Substitutions in a minibinder against thioredoxin domain-containing protein 17

Target, thioredoxin domain-containing protein 17: MPKRCRTPQVTGRAKRNRDRSYRRQRRLLDNVTLTEQQQQQDDDTMIGQQVQVLGYQELMQEVQKRSKQTLFVYFSGSKGADGTSWCPDCVEAEPVVQAELQNLPAGSTFIYCQVGDRPYWKDGNNEFRKELKVTSIPTLLKYGTSQQLVEKQCCQPELVRMLLTEEV

Starting binder: SERLRRYRDERRRLKRVLRLLKLFANDESALEAVISFMKTQKFASERFNAILAEAIRLAESGEFTKMSPEEQERFIDRVDQ

The two are predicted to dock like this:
Amino acid sequence: MPKRCRTPQVTGRAKRNRDRSYRRQRRLLDNVTLTEQQQQQDDDTMIGQQVQVLGYQELMQEVQKRSKQTLFVYFSGSKGADGTSWCPDCVEAEPVVQAELQNLPAGSTFIYCQVGDRPYWKDGNNEFRKELKVTSIPTLLKYGTSQQLVEKQCCQPELVRMLLTEEV
Amino acid sequence: SERLRRYRDERRRLKRVLRLLKLFANDESALEAVISFMKTQKFASERFNAILAEAIRLAESGEFTKMSPEEQERFIDRVDQ
């Protein structure tokens, strides 16, 4: 199983800051709102972060970094050289899950986890089955809770939205 | 108390699940996925489990879809009784 591919961290853009002297200056200009520097728009803190991992060890590293955050993990069969997963159900669900990430809560993280190739996944002793009790793919899990969607449930946008937005 | 909070949380979750059933009652492919999701849900309240089980039976038989919206809402309101 290739655990050495590093996914690029996807981070938000540099945060826009507002200066109090700037805000005062705008009032003097008698304004139509003038500026990209206001906090009422496009703020990286308003959307959750997205991370990609390859395999169990990378997943655990990202989980460990984020012990106080809400985490959602999408478990998919790994992508081959053509960029598509060996798991047809995972391929079908992926666009639905991706579209619903617009509802990902601020301060949470979505982790796209490629579990490994088909032989690894079929081995009942793989780490995902043993350690996380993830026994089917695709699975979208609210990490650390019993709340998850499995298989065709991941293809229903309203179920994905419910998982992403349900408060506990 | 913690018991009361758990009851309120479970009540809210069950109602939300049943409203998804109502939302998708007439969409055959979505309905199948919603029913399979409902079958994975388990509550500490045995009364909520019984209401859920009845909803699943009605959905699988087609009876829930045949209810009027008002009948469906009355079913969901049983969670609050």
């Amino acid at each position: 199983m290739p655990k050495r591919c590093r996914t690029p961290q996807v981070t938000g853009r540099a945060k826009r800051n507002r200066d109090r002297s700037y805000r005062r200056q705008r009032r003097l200009l008698d304004n139509v709102t003038l500026t990209e520097q206001q906090q009422q728009q496009d703020d990286d803190t308003m959307i959750g972060q997205q991370v990609q991992v390859l395999g169990y060890q990378e997943l655990m590293q990202e989980v460990q970094k984020r012990s106080k955050q809400t985490l959602f993990v999408y478990f998919s069969g790994s992508k081959g050289a053509d960029g598509t997963s060996w798991c047809p159900d995972c391929v079908e669900a992926e666009p639905v899950v991706q579209a619903e990430l617009q509802n990902l809560p601020a301060g949470s993280t979505f982790i796209y986890c490629q579990v490994g190739d088909r032989p690894y996944w079929k081995d009942g002793n793989n780490e995902f089955r043993k350690e996380l009790k993830v026994t089917s793919i695709p699975t979208l899990l609210k990490y650390g809770t019993s709340q998850q969607l499995v298989e065709k449930q991941c293809c229903q946008p309203e179920l994905v939205r419910m998982l992403l937005t349900e408060e506990v | 108390s913690e018991r009361l909070r758990r009851y309120r949380d479970e009540r809210r979750r069950l109602k939300r699940v049943l409203r998804l059933l109502k939302l998708f009652a007439n969409d055959e492919s979505a309905l199948e996925a919603v029913i399979s999701f409902m079958k994975t849900q388990k509550f500490a309240s045995e009364r909520f489990n019984a209401i859920l089980a009845e909803a699943i039976r009605l959905a699988e038989s087609g009876e829930f879809t045949k209810m009027s919206p008002e009948e469906q809402e009355r079913f969901i309101d049983r969670v609050d009784q």

All structures and binding outcomes here are computed predictions, with nothing measured in an experiment.

Q: Round 1 tries F24I + S29M + A33R + F37Y. In the binder's first helix, F24 rests against target E158. In its second, S29 grazes target Q156, A33 lies against it, and F37 sits among target L149, Q153, L159 and M162. How does the variant compare with the starting design?

A: It ranks far worse, so the starting design remains the template, the best design so far. The variant cannot be placed reliably on the target. Crowding around binder position 37 is one possibility, but no substitution can be singled out.

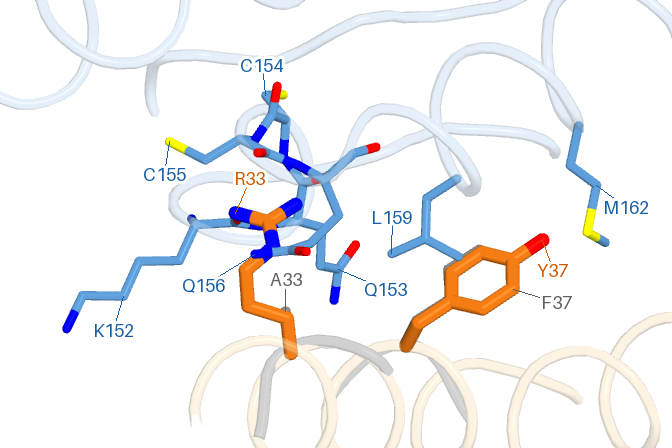
F37Y and A33R laid onto the template's pose near target Q153, Q156, L159 and M162, with old side chains gray, new ones orange and target residues blue. Throughout, dashed lines are the polar contacts of just the one model drawn; a bond that most other predictions lack is treated as absent in the text.

Q: Round 2 makes R13E in the first helix, where the arginine touches target E166. What does reversing the charge do?

A: The design ranks far worse, with no dependable model of the complex. A glutamate probably repels target E166, whose negative charge suits arginine.

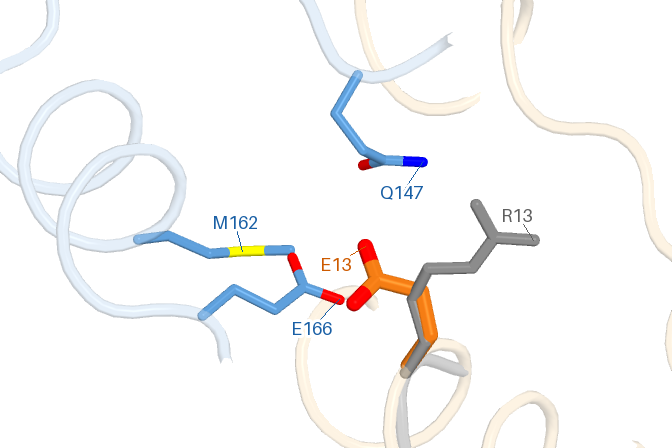
R13E laid onto the template's pose, with target Q147, M162 and E166.

Q: Round 3 tests A33D, replacing the small side chain beside target Q156. How does an acid fare here?

A: It ranks about the same and is not kept. Binder D33 hydrogen-bonds to target Q156 and also meets K152. These gains may only repay the cost of drawing a charged group out of water.

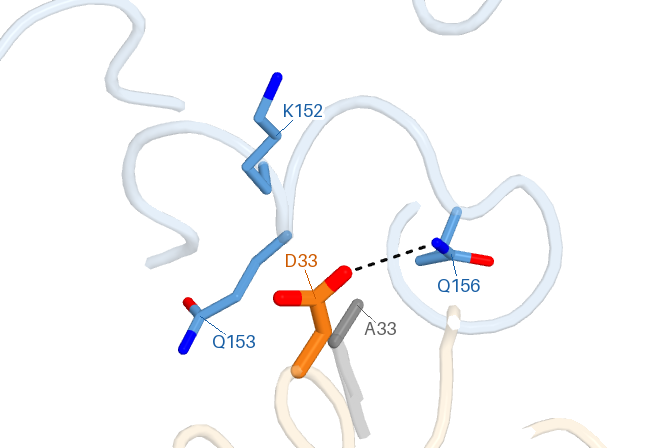
A33D beside target K152, Q153 and Q156.

Q: Round 4 makes D9R, at a first-helix position with no lasting target contact. What follows?

A: The variant ranks better and becomes the template. Binder R9 reaches target V168 and hydrogen-bonds to its backbone. Binder R13 gains a salt bridge to target E166, and binder L20 meets target L159. A long, positive side chain plausibly suits the target's acidic tail better than a short, negative one.

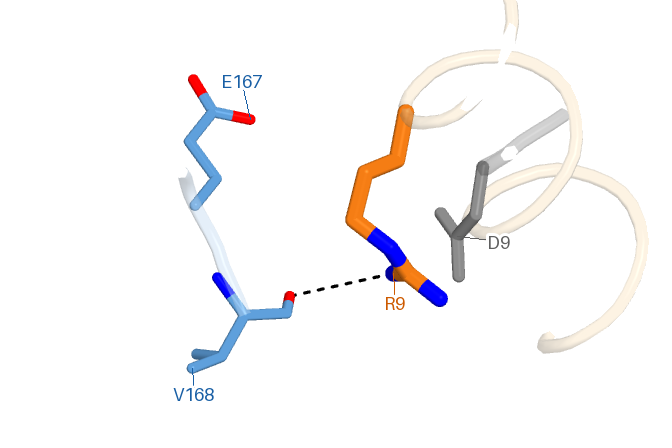
D9R beside target E167 and V168.

Q: Round 5 tries T65A in a binder loop that makes no regular contact with the target. Does the ranking move?

A: It stays about level, and the template keeps T65. Alanine does not engage the target either, which probably explains the indifference.

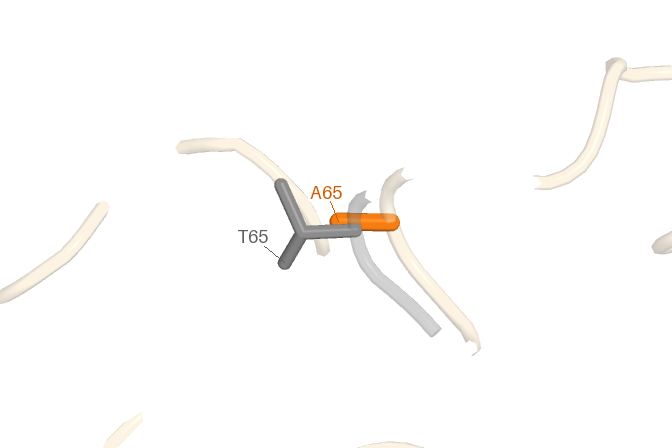
T65A, with no target residue near enough to draw.

Q: Round 6 makes R16W. This first-helix arginine lies against target M162 and hydrogen-bonds to T165. How does tryptophan compare?

A: It ranks far worse, and the binder's placement becomes uncertain. Arginine offers a flexible stem and a polar tip, a pairing that a bulky, rigid ring probably cannot reproduce here.

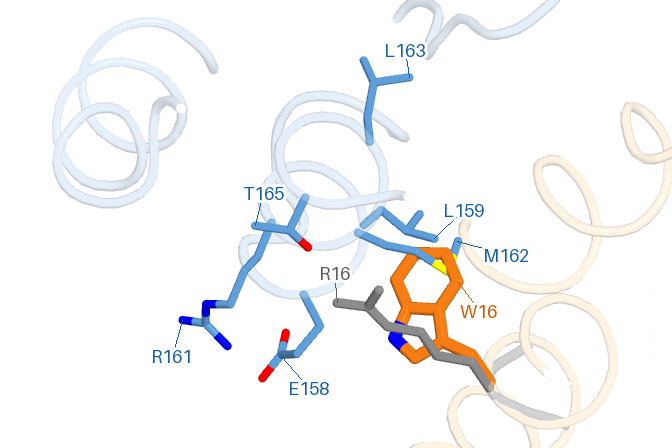
R16W laid onto the template's pose near target R161, M162 and T165.

Q: Round 7 combines A33E + F37V. Binder A33 touches target Q156, while binder F37 spans target L149, Q153, L159 and M162. What is the result?

A: The pair ranks far worse. Binder E33 touches target K152, Q153 and Q156, but binder V37 no longer reaches target L149 or M162. Binder R13 also loses a hydrogen bond to target Q147, and binder L20 loses target L159. Since an acid was tolerated at position 33, the missing ring is the likelier cause, though it is not tested alone.

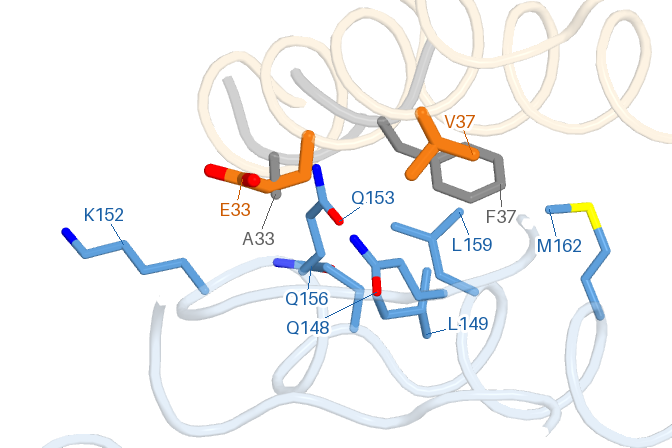
F37V and A33E among target L149, K152, Q153, Q156, L159 and M162.

Q: Round 8 pairs L21V + S45N, in the binder's first helix and a loop respectively. Neither old residue holds a target contact. How does the pair rank?

A: It ranks far better, and both substitutions enter the template. Neither new residue engages the target. Elsewhere, binder Q41 gains a hydrogen bond to target Q147, binder R13 trades its hydrogen bond to that residue for packing, and binder R9 stops resting on target V168. A subtle shift of the helices is possible, but the contacts do not explain so large a gain.

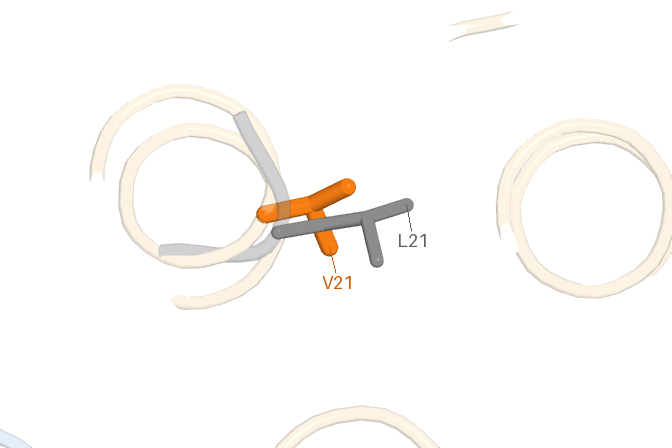
L21V, with no target residue within drawing distance.

Q: Round 9 tests R13N. The arginine now lies against target Q147 and forms a salt bridge with E166. What happens with a neutral amide?

A: The design ranks far worse. Binder N13 instead touches target E167 and V168, hydrogen-bonding to the backbone of E167. These contacts apparently cannot replace arginine's reach and charge.

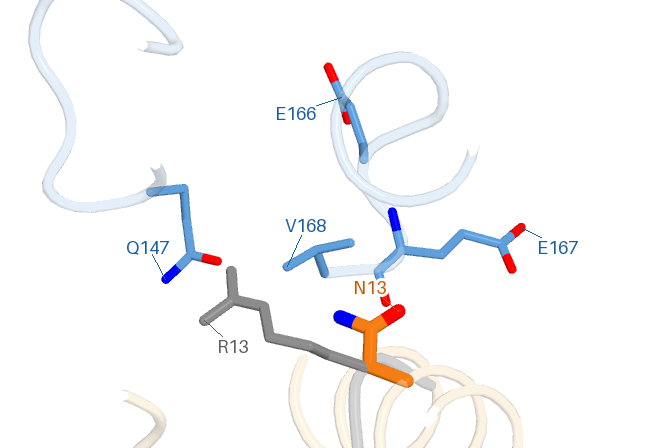
R13N with target Q147, E166, E167 and V168.

Q: Round 10 makes N26G, at a binder loop position with no persistent target contact. How does glycine fare?

A: It ranks worse. Binder G26 also stays off the target, although binder R9 and R13 gain packing against target V168 and E166 respectively. The contacts do not account for the drop; glycine may loosen the link between the helices.

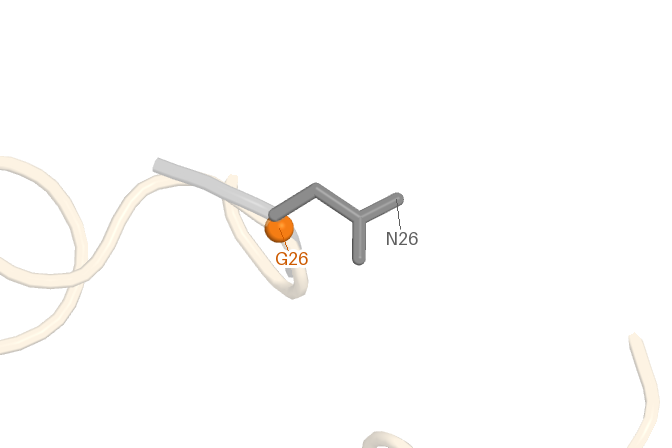
N26G, with no target residue close enough to show.

Q: Round 11 tries R13E + L20V + L23Y + A33Q. Binder R13 engages target Q147 and E166, and binder A33 meets target Q156. First-helix L20 and L23 both touch target E158, with L20 also reaching target L159. Where does this set land?

A: Far worse than the template. Binder V20 adds target M162, binder Y23 keeps target E158, and binder Q33 adds target K152. Binder R16 gains hydrogen bonds to the backbone of target M162 and T165, but binder E13 loses its hold on the target. The missing salt bridge is a likely contributor, given how R13E fared alone.

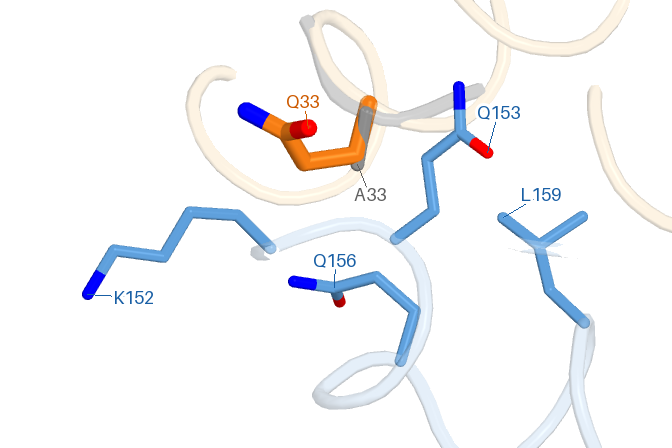
A33Q near target K152, Q153, Q156 and L159.

Q: Round 12 makes R13L + R16D + L20P + Q41H. The old binder residues contact, in order, target Q147 and E166, M162 and T165, E158 and L159, and Q147. What is the effect?

A: The variant ranks far worse and yields no trustworthy pose. It removes positive charges near the target's acidic tail and puts a helix-breaking proline in the first helix. Either could be damaging, but the effects cannot be separated.

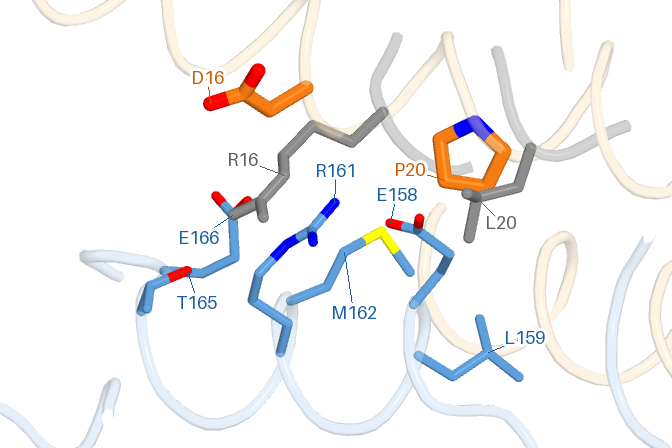
R16D and L20P with target E158, L159, M162, T165 and E166.

Q: Round 13 tries L4R + S29D + N45S + T65A. Binder S29 only brushes target Q156, while first-helix L4 and loop residues N45 and T65 have no stable target contact. How does the set compare?

A: It ranks better, and all four substitutions pass into the template, returning position 45 to serine. None of the new residues makes a lasting target contact, so the cause is unclear. More polar surfaces on the binder's helices might help, but no single substitution can take the credit.

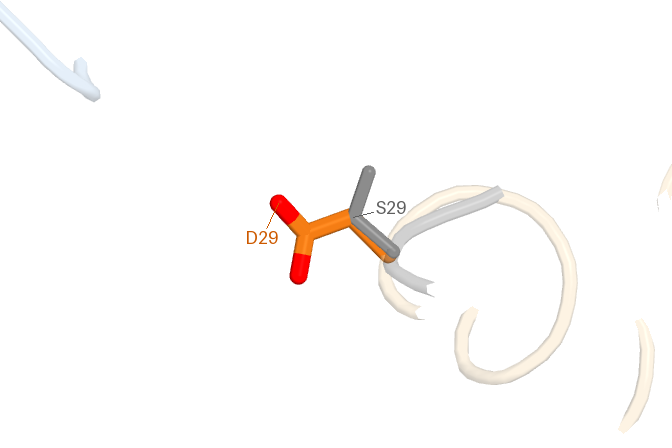
S29D, with no target residue near enough to appear.

Q: Round 14 pairs R9N + S36T. Binder R9 now rests against target E166, and second-helix S36 hydrogen-bonds to target Q153. What do these changes bring?

A: The design ranks far worse. Binder N9 hydrogen-bonds to the backbone of target V168, and binder T36 keeps the bond to target Q153. Binder V17 gains target M162, while binder V34 loses target L159. The lost charge or threonine's extra methyl group could be responsible.

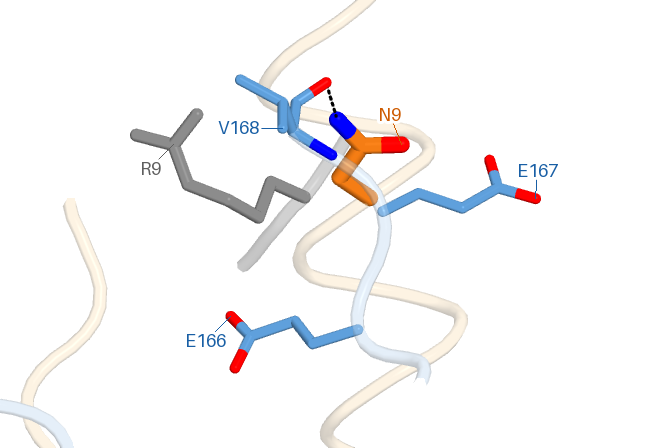
R9N beside target E166, E167 and V168.

Q: Round 15 makes R13Q + L23K. Binder R13 touches target Q147 and pairs with E166, while binder L23 now only skims target E158. How does this rank?

A: It ranks worse, and the template stands. Binder Q13 touches target E166 without a salt bridge. New bridges link binder K23 to target E158, and binder R12 and R16 to target E166. They may compensate in part for the missing arginine.

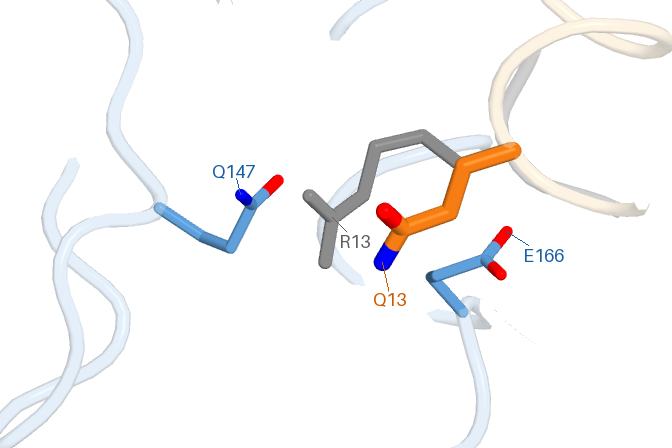
R13Q with target Q147 and E166.

The best design overall is the round 13 template. It carries L4R + D9R + L21V + S29D + T65A, ranks far better than the start and has a confidently predicted interface.

Final binder: SERRRRYRRERRRLKRVLRLVKLFANDEDALEAVISFMKTQKFASERFNAILAEAIRLAESGEFAKMSPEEQERFIDRVDQ

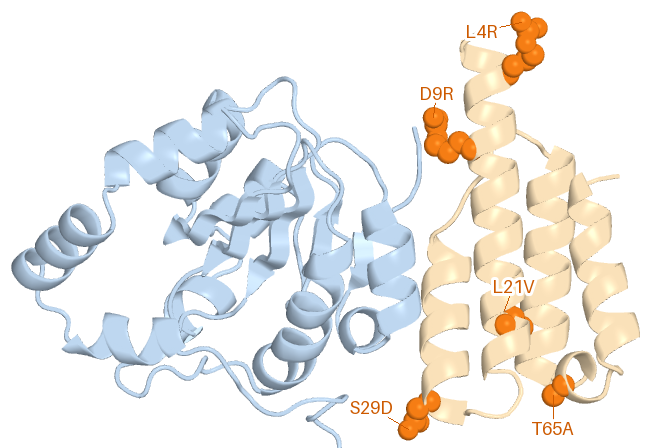
The final complex, with the target pale blue, the binder pale orange and side chains that differ from the start as orange spheres.

For this target, the predictions favor long, positive side chains facing its acidic tail: binder R9 and R13 at target E166, and binder R12 at target E167. Binder R16 supplies a flexible stem against target M162 and a hydrogen bond to T165. The favored designs also cover the target's nonpolar patch, with an aromatic ring at binder position 37 against target L149, L159 and M162, supported by hydrophobic binder L20, F24 and V34 around target E158 and L159. Polar binder S36 and Q41 add hydrogen bonds to target Q153 and Q147 respectively.

The predictions disfavor acidic or short neutral residues at binder position 13, tryptophan at 16 and glycine at 26. Less directly, they argue against replacing binder F37. Extra contacts alone do not ensure better predicted binding, and positions outside the interface can move the ranking either way.